Designing a Minibinder Against a Virion Structural Protein

The starting design was a 64-residue minibinder with no well-defined position on its target, a virion structural protein or possibly one domain of it. All structures here were computed, and every statement about binding is a prediction drawn from a modeled interface, not a measurement.

Target sequence: MASAVSNLLIYQGSDFIIDFTVENDNGTDFNLTGYTAACLIKKHYTSSTSQTVTAAVLSPATSGRIQLSLTNSQTAAMKSGRYVYDVVITSSTGLKSRVLEGSVSVLEGVTL

Starting binder sequence: QEFEADLDLSDGTVVEEVYIYEEDGEEYADVYLRNRDGDRFWIQYRRVGDNWIPIRIRLRRPDR

Folding the sequences together gives this model.
């Protein structure tokens, strides 16, 4: 299963919230019933430290929607620069699939 | 099209097609991609301010 690649932008000191829909190949919503979602941001793939992004399957789970979020306090605490991230969903039986990956640019804020 | 400059393509991912359009006062981009393994996928973005936000991903691009 291939994952989509997208670059994300986070402004230091601003709330970060995005919603996206996962679809099956035929364009129908991917049924996320019983799934959990996880998202980490790291400076490098091998970094021992990471920023956890809140990742939630939105109701109804049959709609295929996931929300990623960081509070303004979390984004204010991140150093500006370029990072990598991915979003992984886990089925009720433990099957993991990466659905989104790419880079994150954290842009400097003046007002934090 | 300027959309392509917002993607990190260092992993060998190639942008094959980009369609930018407006619907109901919102600007969208439908982007067709191929990774280095030859897998094809599709992402729909919505413009919010200066950013393109992914709003829909299709795990594999269907034939057109």
């Amino acid at each position: 299963m291939a994952s989509a690649v997208s670059n994300l932008l986070i402004y230091q000191g601003s709330d970060f919230i995005i919603d996206f829909t996962v679809e099956n190949d035929n364009g129908t919503d991917f049924n996320l019933t019983g799934y959990t979602a996880a998202c980490l941001i790291k400076k490098h793939y091998t970094s021992s430290t990471s920023q956890t992004v809140t990742a939630a399957v939105l109701s109804p789970a049959t709609s295929g929607r996931i929300q990623l979020s960081l509070t303004n306090s979390q984004t204010a605490a991140m150093k500006s620069g370029r990072y990598v991230y991915d979003v992984v969903i886990t089925s009720s039986t433990g099957l993991k699939s990466r659905v989104l990956e790419g880079s994150v640019s954290v842009l400097e804020g003046v007002t934090l | 099209q300027e959309f392509e400059a917002d993607l990190d393509l260092s992993d060998g991912t190639v942008v094959e097609e980009v369609y930018i359009y407006e619907e109901d006062g919102e600007e969208y981009a439908d982007v067709y991609l191929r990774n280095r393994d030859g897998d094809r996928f599709w992402i729909q973005y919505r413009r919010v301010g200066d950013n393109w936000i992914p709003i829909r991903i299709r795990l594999r691009r269907p034939d057109r």

The first candidate, I43V/Y45F/I57T, underperformed the starting design in silico. It shortened one side chain and removed a hydroxyl in the binder's third strand, and put a polar residue in the fourth. Neither design docked convincingly, so contacts could not explain the difference.

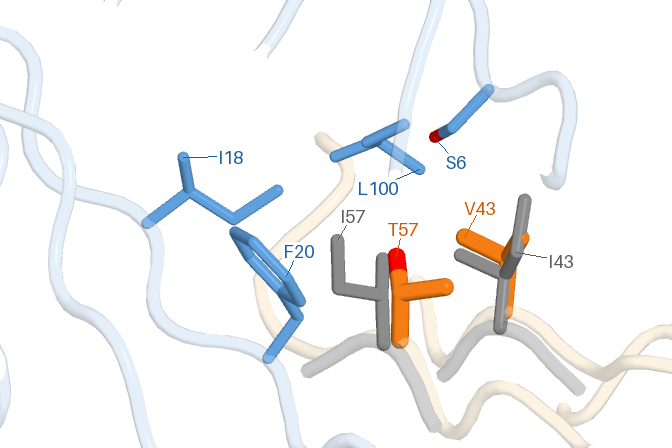
I57T and I43V near target Ser6, Ile18, Phe20 and Leu100, with old side chains in gray, new ones in orange and target residues in blue. Dashes in these pictures mark polar contacts in a single prediction; only those that persist from model to model count as bonds in the text.

With Y45T/R56T/R60M, predicted affinity was lower. The same two strands gave up an aromatic ring and two positive charges, and the binder's placement remained uncertain.

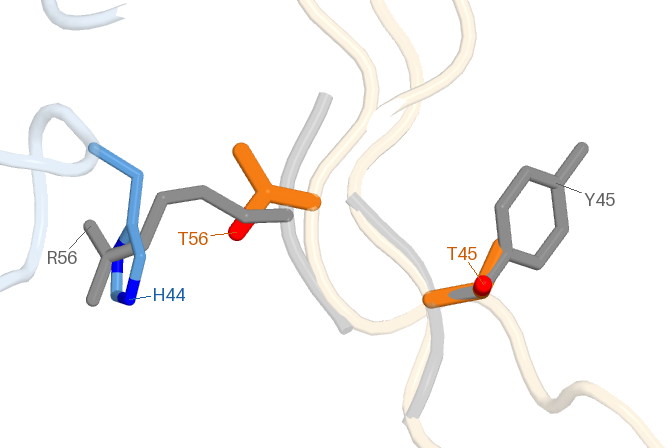
R56T and Y45T, with target His44.

R58F was predicted to bind more weakly. An aromatic ring replaced a charged side chain in the fourth strand, again without a trustworthy pose to interpret.

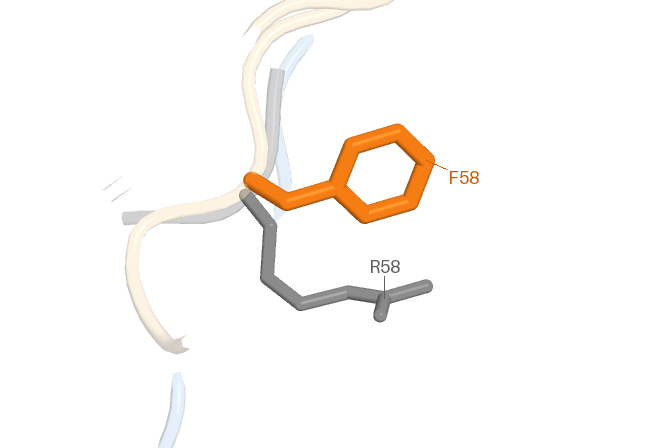
R58F, with no target residue close enough to draw.

F41E/I57L also underperformed in silico. It traded a ring for an acid in the third strand and moved a side-chain branch in the fourth, but no reliable interface emerged.

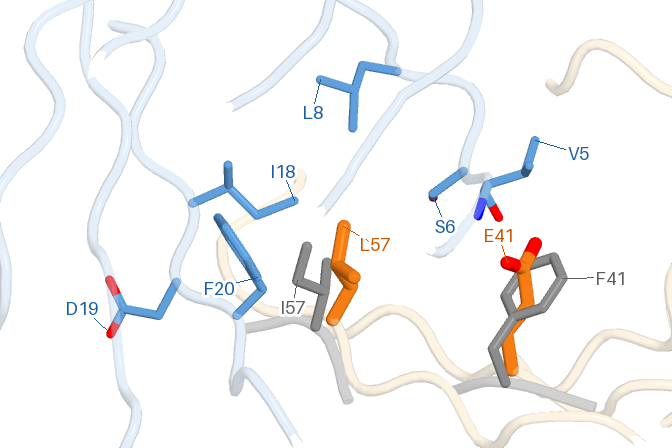
I57L and F41E, with target Val5, Ser6, Leu8 and Ile18 to Phe20.

L7A/Y45T/R60Y left predicted affinity essentially unchanged. These edits, in the helix and the third and fourth strands, did not settle the binder on the target, and they were not kept.

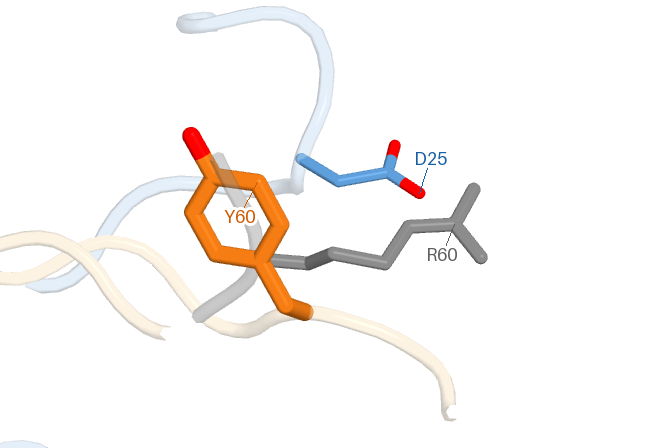
R60Y, with target Asp25.

For Y45F/P54S/I55T, predicted affinity was lower. Besides removing the tyrosine hydroxyl, it made the start of the fourth strand and the preceding loop more polar. The pose stayed unresolved.

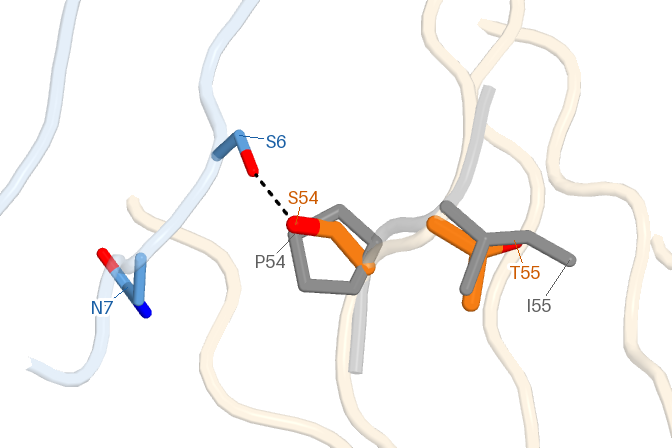
P54S and I55T, with target Ser6 and Asn7.

P54K was predicted to bind more weakly. Lysine adds charge and frees a loop backbone that proline restrains, but with no dependable pose either explanation was conjecture.

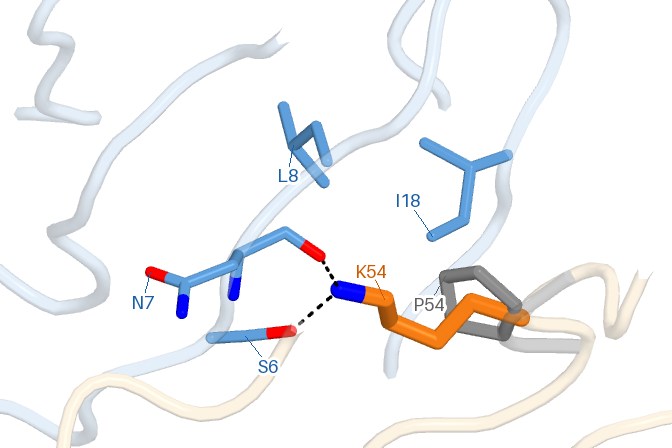
P54K, with target Ser6, Asn7, Leu8 and Ile18.

D63S outperformed the starting design in silico and became the best design so far. It removed a negative charge from the binder's tail, and the model now had an interpretable pose. Ser63 itself made no consistent contact, so any benefit was probably indirect, perhaps less repulsion from acidic target residues such as Asp25.

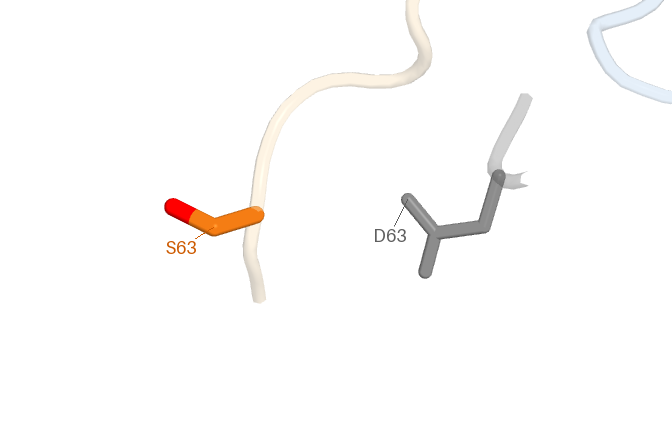
D63S, with no target residue near enough to show.

Added to that design, D8L/S10H/R60L was predicted to bind more tightly and was carried forward. In a binder loop, Ser10 had only grazed target Val5, whereas the longer His10 hydrogen-bonded to the target's Tyr45 and lay against its Gly102. Position 8 lost its salt bridge to target Arg82, and position 60 its faint contact with Asp25. Binder Arg58 now met Asp25, while binder Leu59 lost its hold on Val22, Glu23 and Phe30. The histidine's reach may have outweighed these losses, but it was not tested alone.

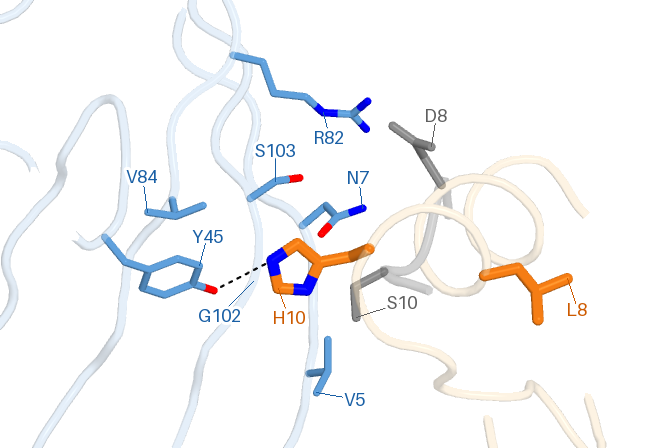
S10H and D8L, with target Val5, Asn7, Tyr45, Arg82 and Gly102.

L8D/V48S raised predicted affinity again and became the best design so far. Leu8 had found no steady partner, while the restored Asp8 made a backbone hydrogen bond to target Asn7, and binder Leu59 gained contact with Ser3. Loop position 48 had no lasting contact as either valine or serine. The result suggested that the leucine at position 8 had not been needed for the previous gain.

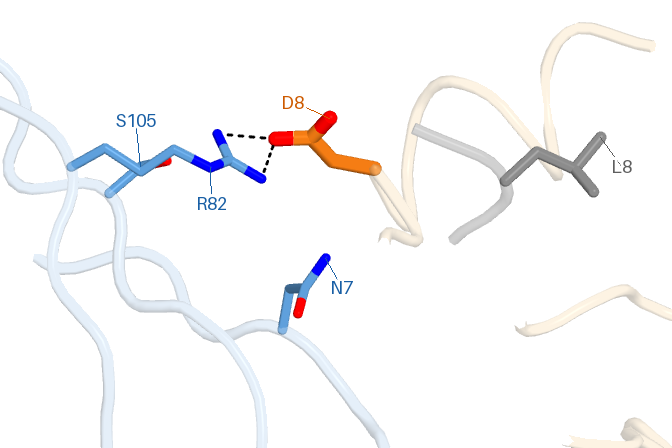
L8D, with target Asn7, Arg82 and Ser105.

H10A/R56Q/P62R underperformed the best design so far in silico. Binder Arg56 had rested on target Thr21 and formed salt bridges with Glu23 and Asp29; neutral Gln56 lay against Asp19 instead. Ala10 sat on Val5, and Arg62 only brushed Asp25. The whole binder shifted, gaining contacts with Tyr11 and backbone pairing with Asp19 but losing contacts with Ala4, Ser6 and Ile18. The lost salt bridges may have mattered in this combination, though no edit was isolated.

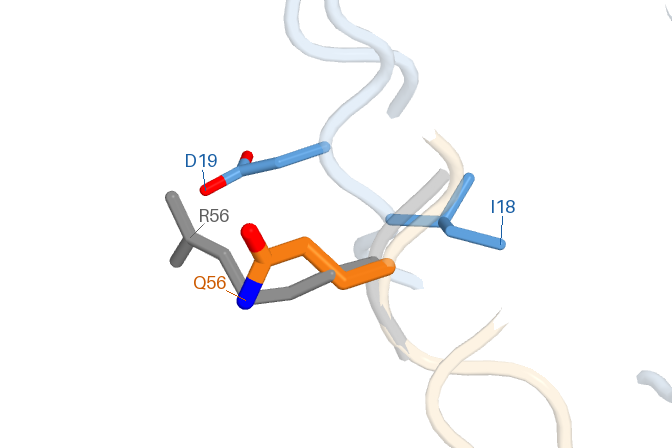
R56Q, with target Ile18 and Asp19.

With P54A, predicted affinity was lower. The binder's proline ring had packed against target Leu8, whereas alanine made a backbone hydrogen bond to Ser6. Binder Ile53 lost Ile18, and binder Phe41 and Tyr45 changed partners. Since lysine had also fared worse here, proline's rigidity and compact nonpolar surface plausibly suited this loop.

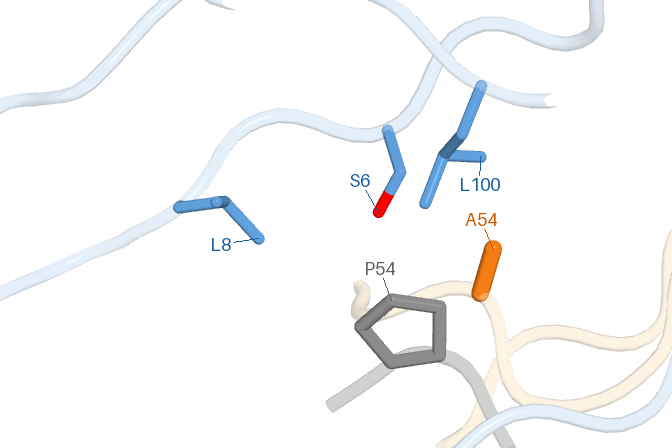
P54A, with target Ser6, Leu8 and Leu100.

L9A/F41Y/W42Y was predicted to bind more weakly. Binder Phe41 had covered target Ala4 and Val5, but tyrosine kept only Ala4. Ala9 lost the leucine's light contacts with Val5 and Asn7, and position 42 skimmed Glu23 as before. Binder Ile57 also came away from Ala4, Val22 and Val99, so thinner nonpolar packing was a likely cause.

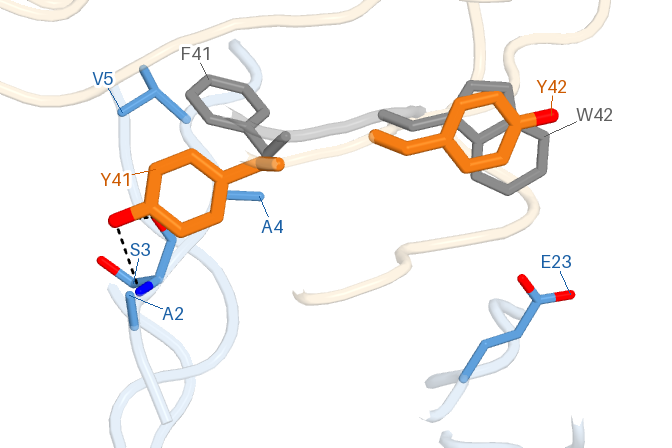
F41Y and W42Y, with target Ala2 to Val5 and Glu23.

I53P/R56Q/R61L outperformed the best design so far by a wide margin in silico and took its place. Binder Arg61 had formed a salt bridge with target Asp25. Leu61 instead nestled against Ala2, Val22 and Phe30, a nonpolar patch well suited to leucine, and its backbone paired with Glu23 and Asp25. Pro53 gave up the isoleucine's packing on Ile18 and lightly touched Leu9 and Tyr11, while Gln56 lost the arginine's salt bridges and just reached Ile18 and Asp19.

The binder had moved, with Ile57 and Leu59 now pairing with target Thr21 where Ile55 had done so before. Binder Asn35 and Asp39 gained hydrogen bonds to the Ser3 backbone, and Ser48 gained one to Tyr11. The new strand alignment and the packing of Leu61 were plausible sources of the gain, but credit belonged to the set. R56Q had now appeared in both a worse and a better candidate, showing how much an edit's neighbors can matter.

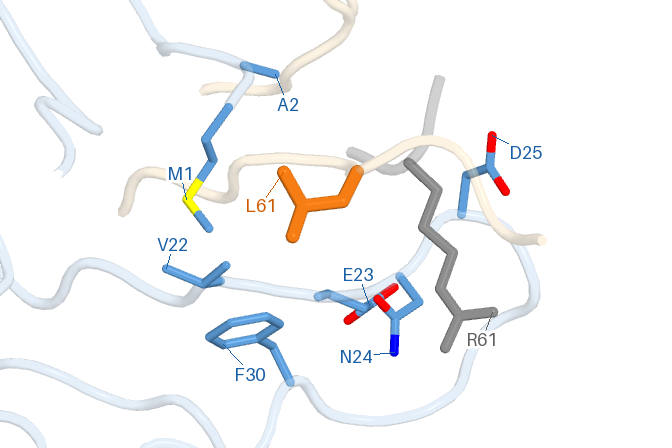
R61L, with target Ala2, Val22, Glu23, Asp25 and Phe30.

For H10V/L59V, predicted affinity was far lower. Binder Val10 still touched target Val5 and added Ser6, but could not supply the histidine's hydrogen bond to Asn7. Val59 kept the backbone pairing with Thr21 and Glu23, yet the shorter side chain lost Ala2 and Val99 while picking up Val22. Binder Asp39, Ile57 and Leu61 lost contacts too. Strand pairing was apparently not enough, though the two edits' effects could not be separated.

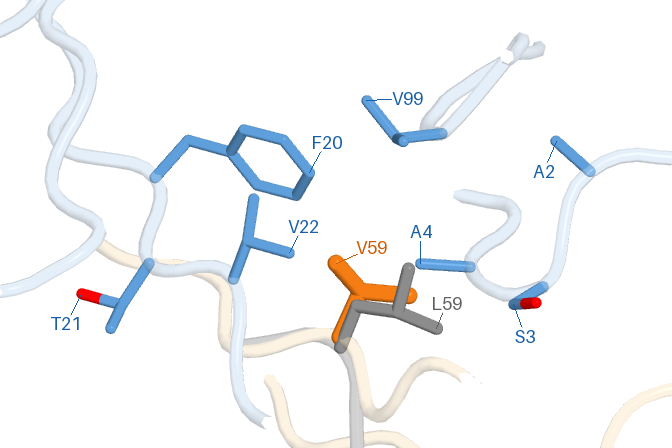
L59V, with target Ala2 to Ala4, Phe20 to Val22 and Val99.

I57W was predicted to bind much more weakly. Binder Ile57 had fitted among target Ser6, Ile18, Phe20 and Leu100 while its backbone paired with Asp19 and Thr21. With tryptophan, no credible pose remained. The large ring system probably could not fit that space without pushing the paired strands apart.

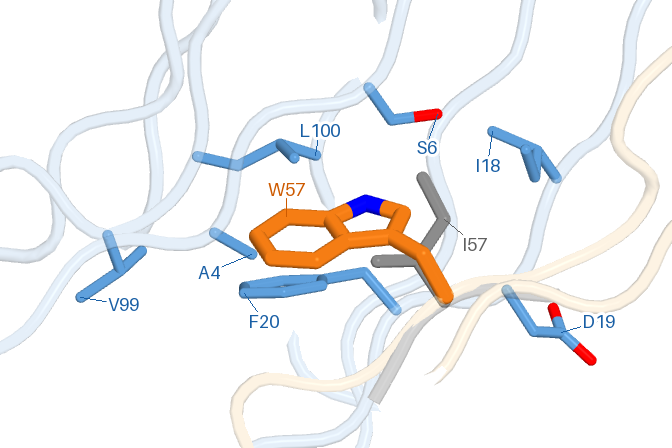
I57W overlaid on the earlier pose, with target Ser6, Ile18, Phe20 and Leu100.

The best design overall was the one produced by I53P/R56Q/R61L. It carried S10H/V48S/I53P/R56Q/R60L/R61L/D63S relative to the start, had a confidently modeled interface and was predicted to bind far more tightly.

Final binder sequence: QEFEADLDLHDGTVVEEVYIYEEDGEEYADVYLRNRDGDRFWIQYRRSGDNWPPIQIRLLLPSR

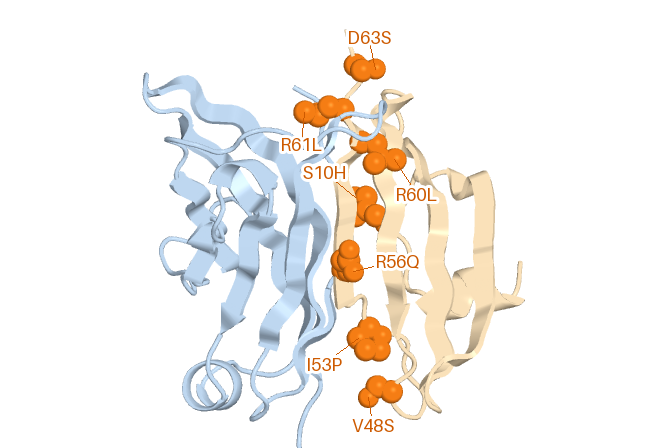
The final complex, with the target in pale blue, the binder in pale orange and side chains changed from the start as orange spheres.

For this target, the predictions favored a binder strand paired backbone to backbone along target Asp19 to Asp25, with medium-sized aliphatic side chains at alternating positions. Binder Ile57 packed by Ile18, Phe20 and Leu100, Leu59 by Ala2, Ala4, Phe20 and Val99, and Leu61 by Ala2, Val22 and Phe30. Binder Phe41 and Pro54 extended this nonpolar cover over Ala4, Val5, Leu8 and Ile18.

Around that core, the favored design placed matching polar groups: binder Arg58 against target Glu23, Arg40 and Ser63 against Asp25, Asp8 against Arg82, His10 against Asn7, Ser48 against Tyr11, and Asn35 and Asp39 against the Ser3 backbone. Single edits argued against a bulky aromatic at binder position 57, phenylalanine at 58, alanine or lysine at 54, and an acid at 63. Less directly, combined edits cautioned against shortening Leu59, removing His10 or making position 41 more polar.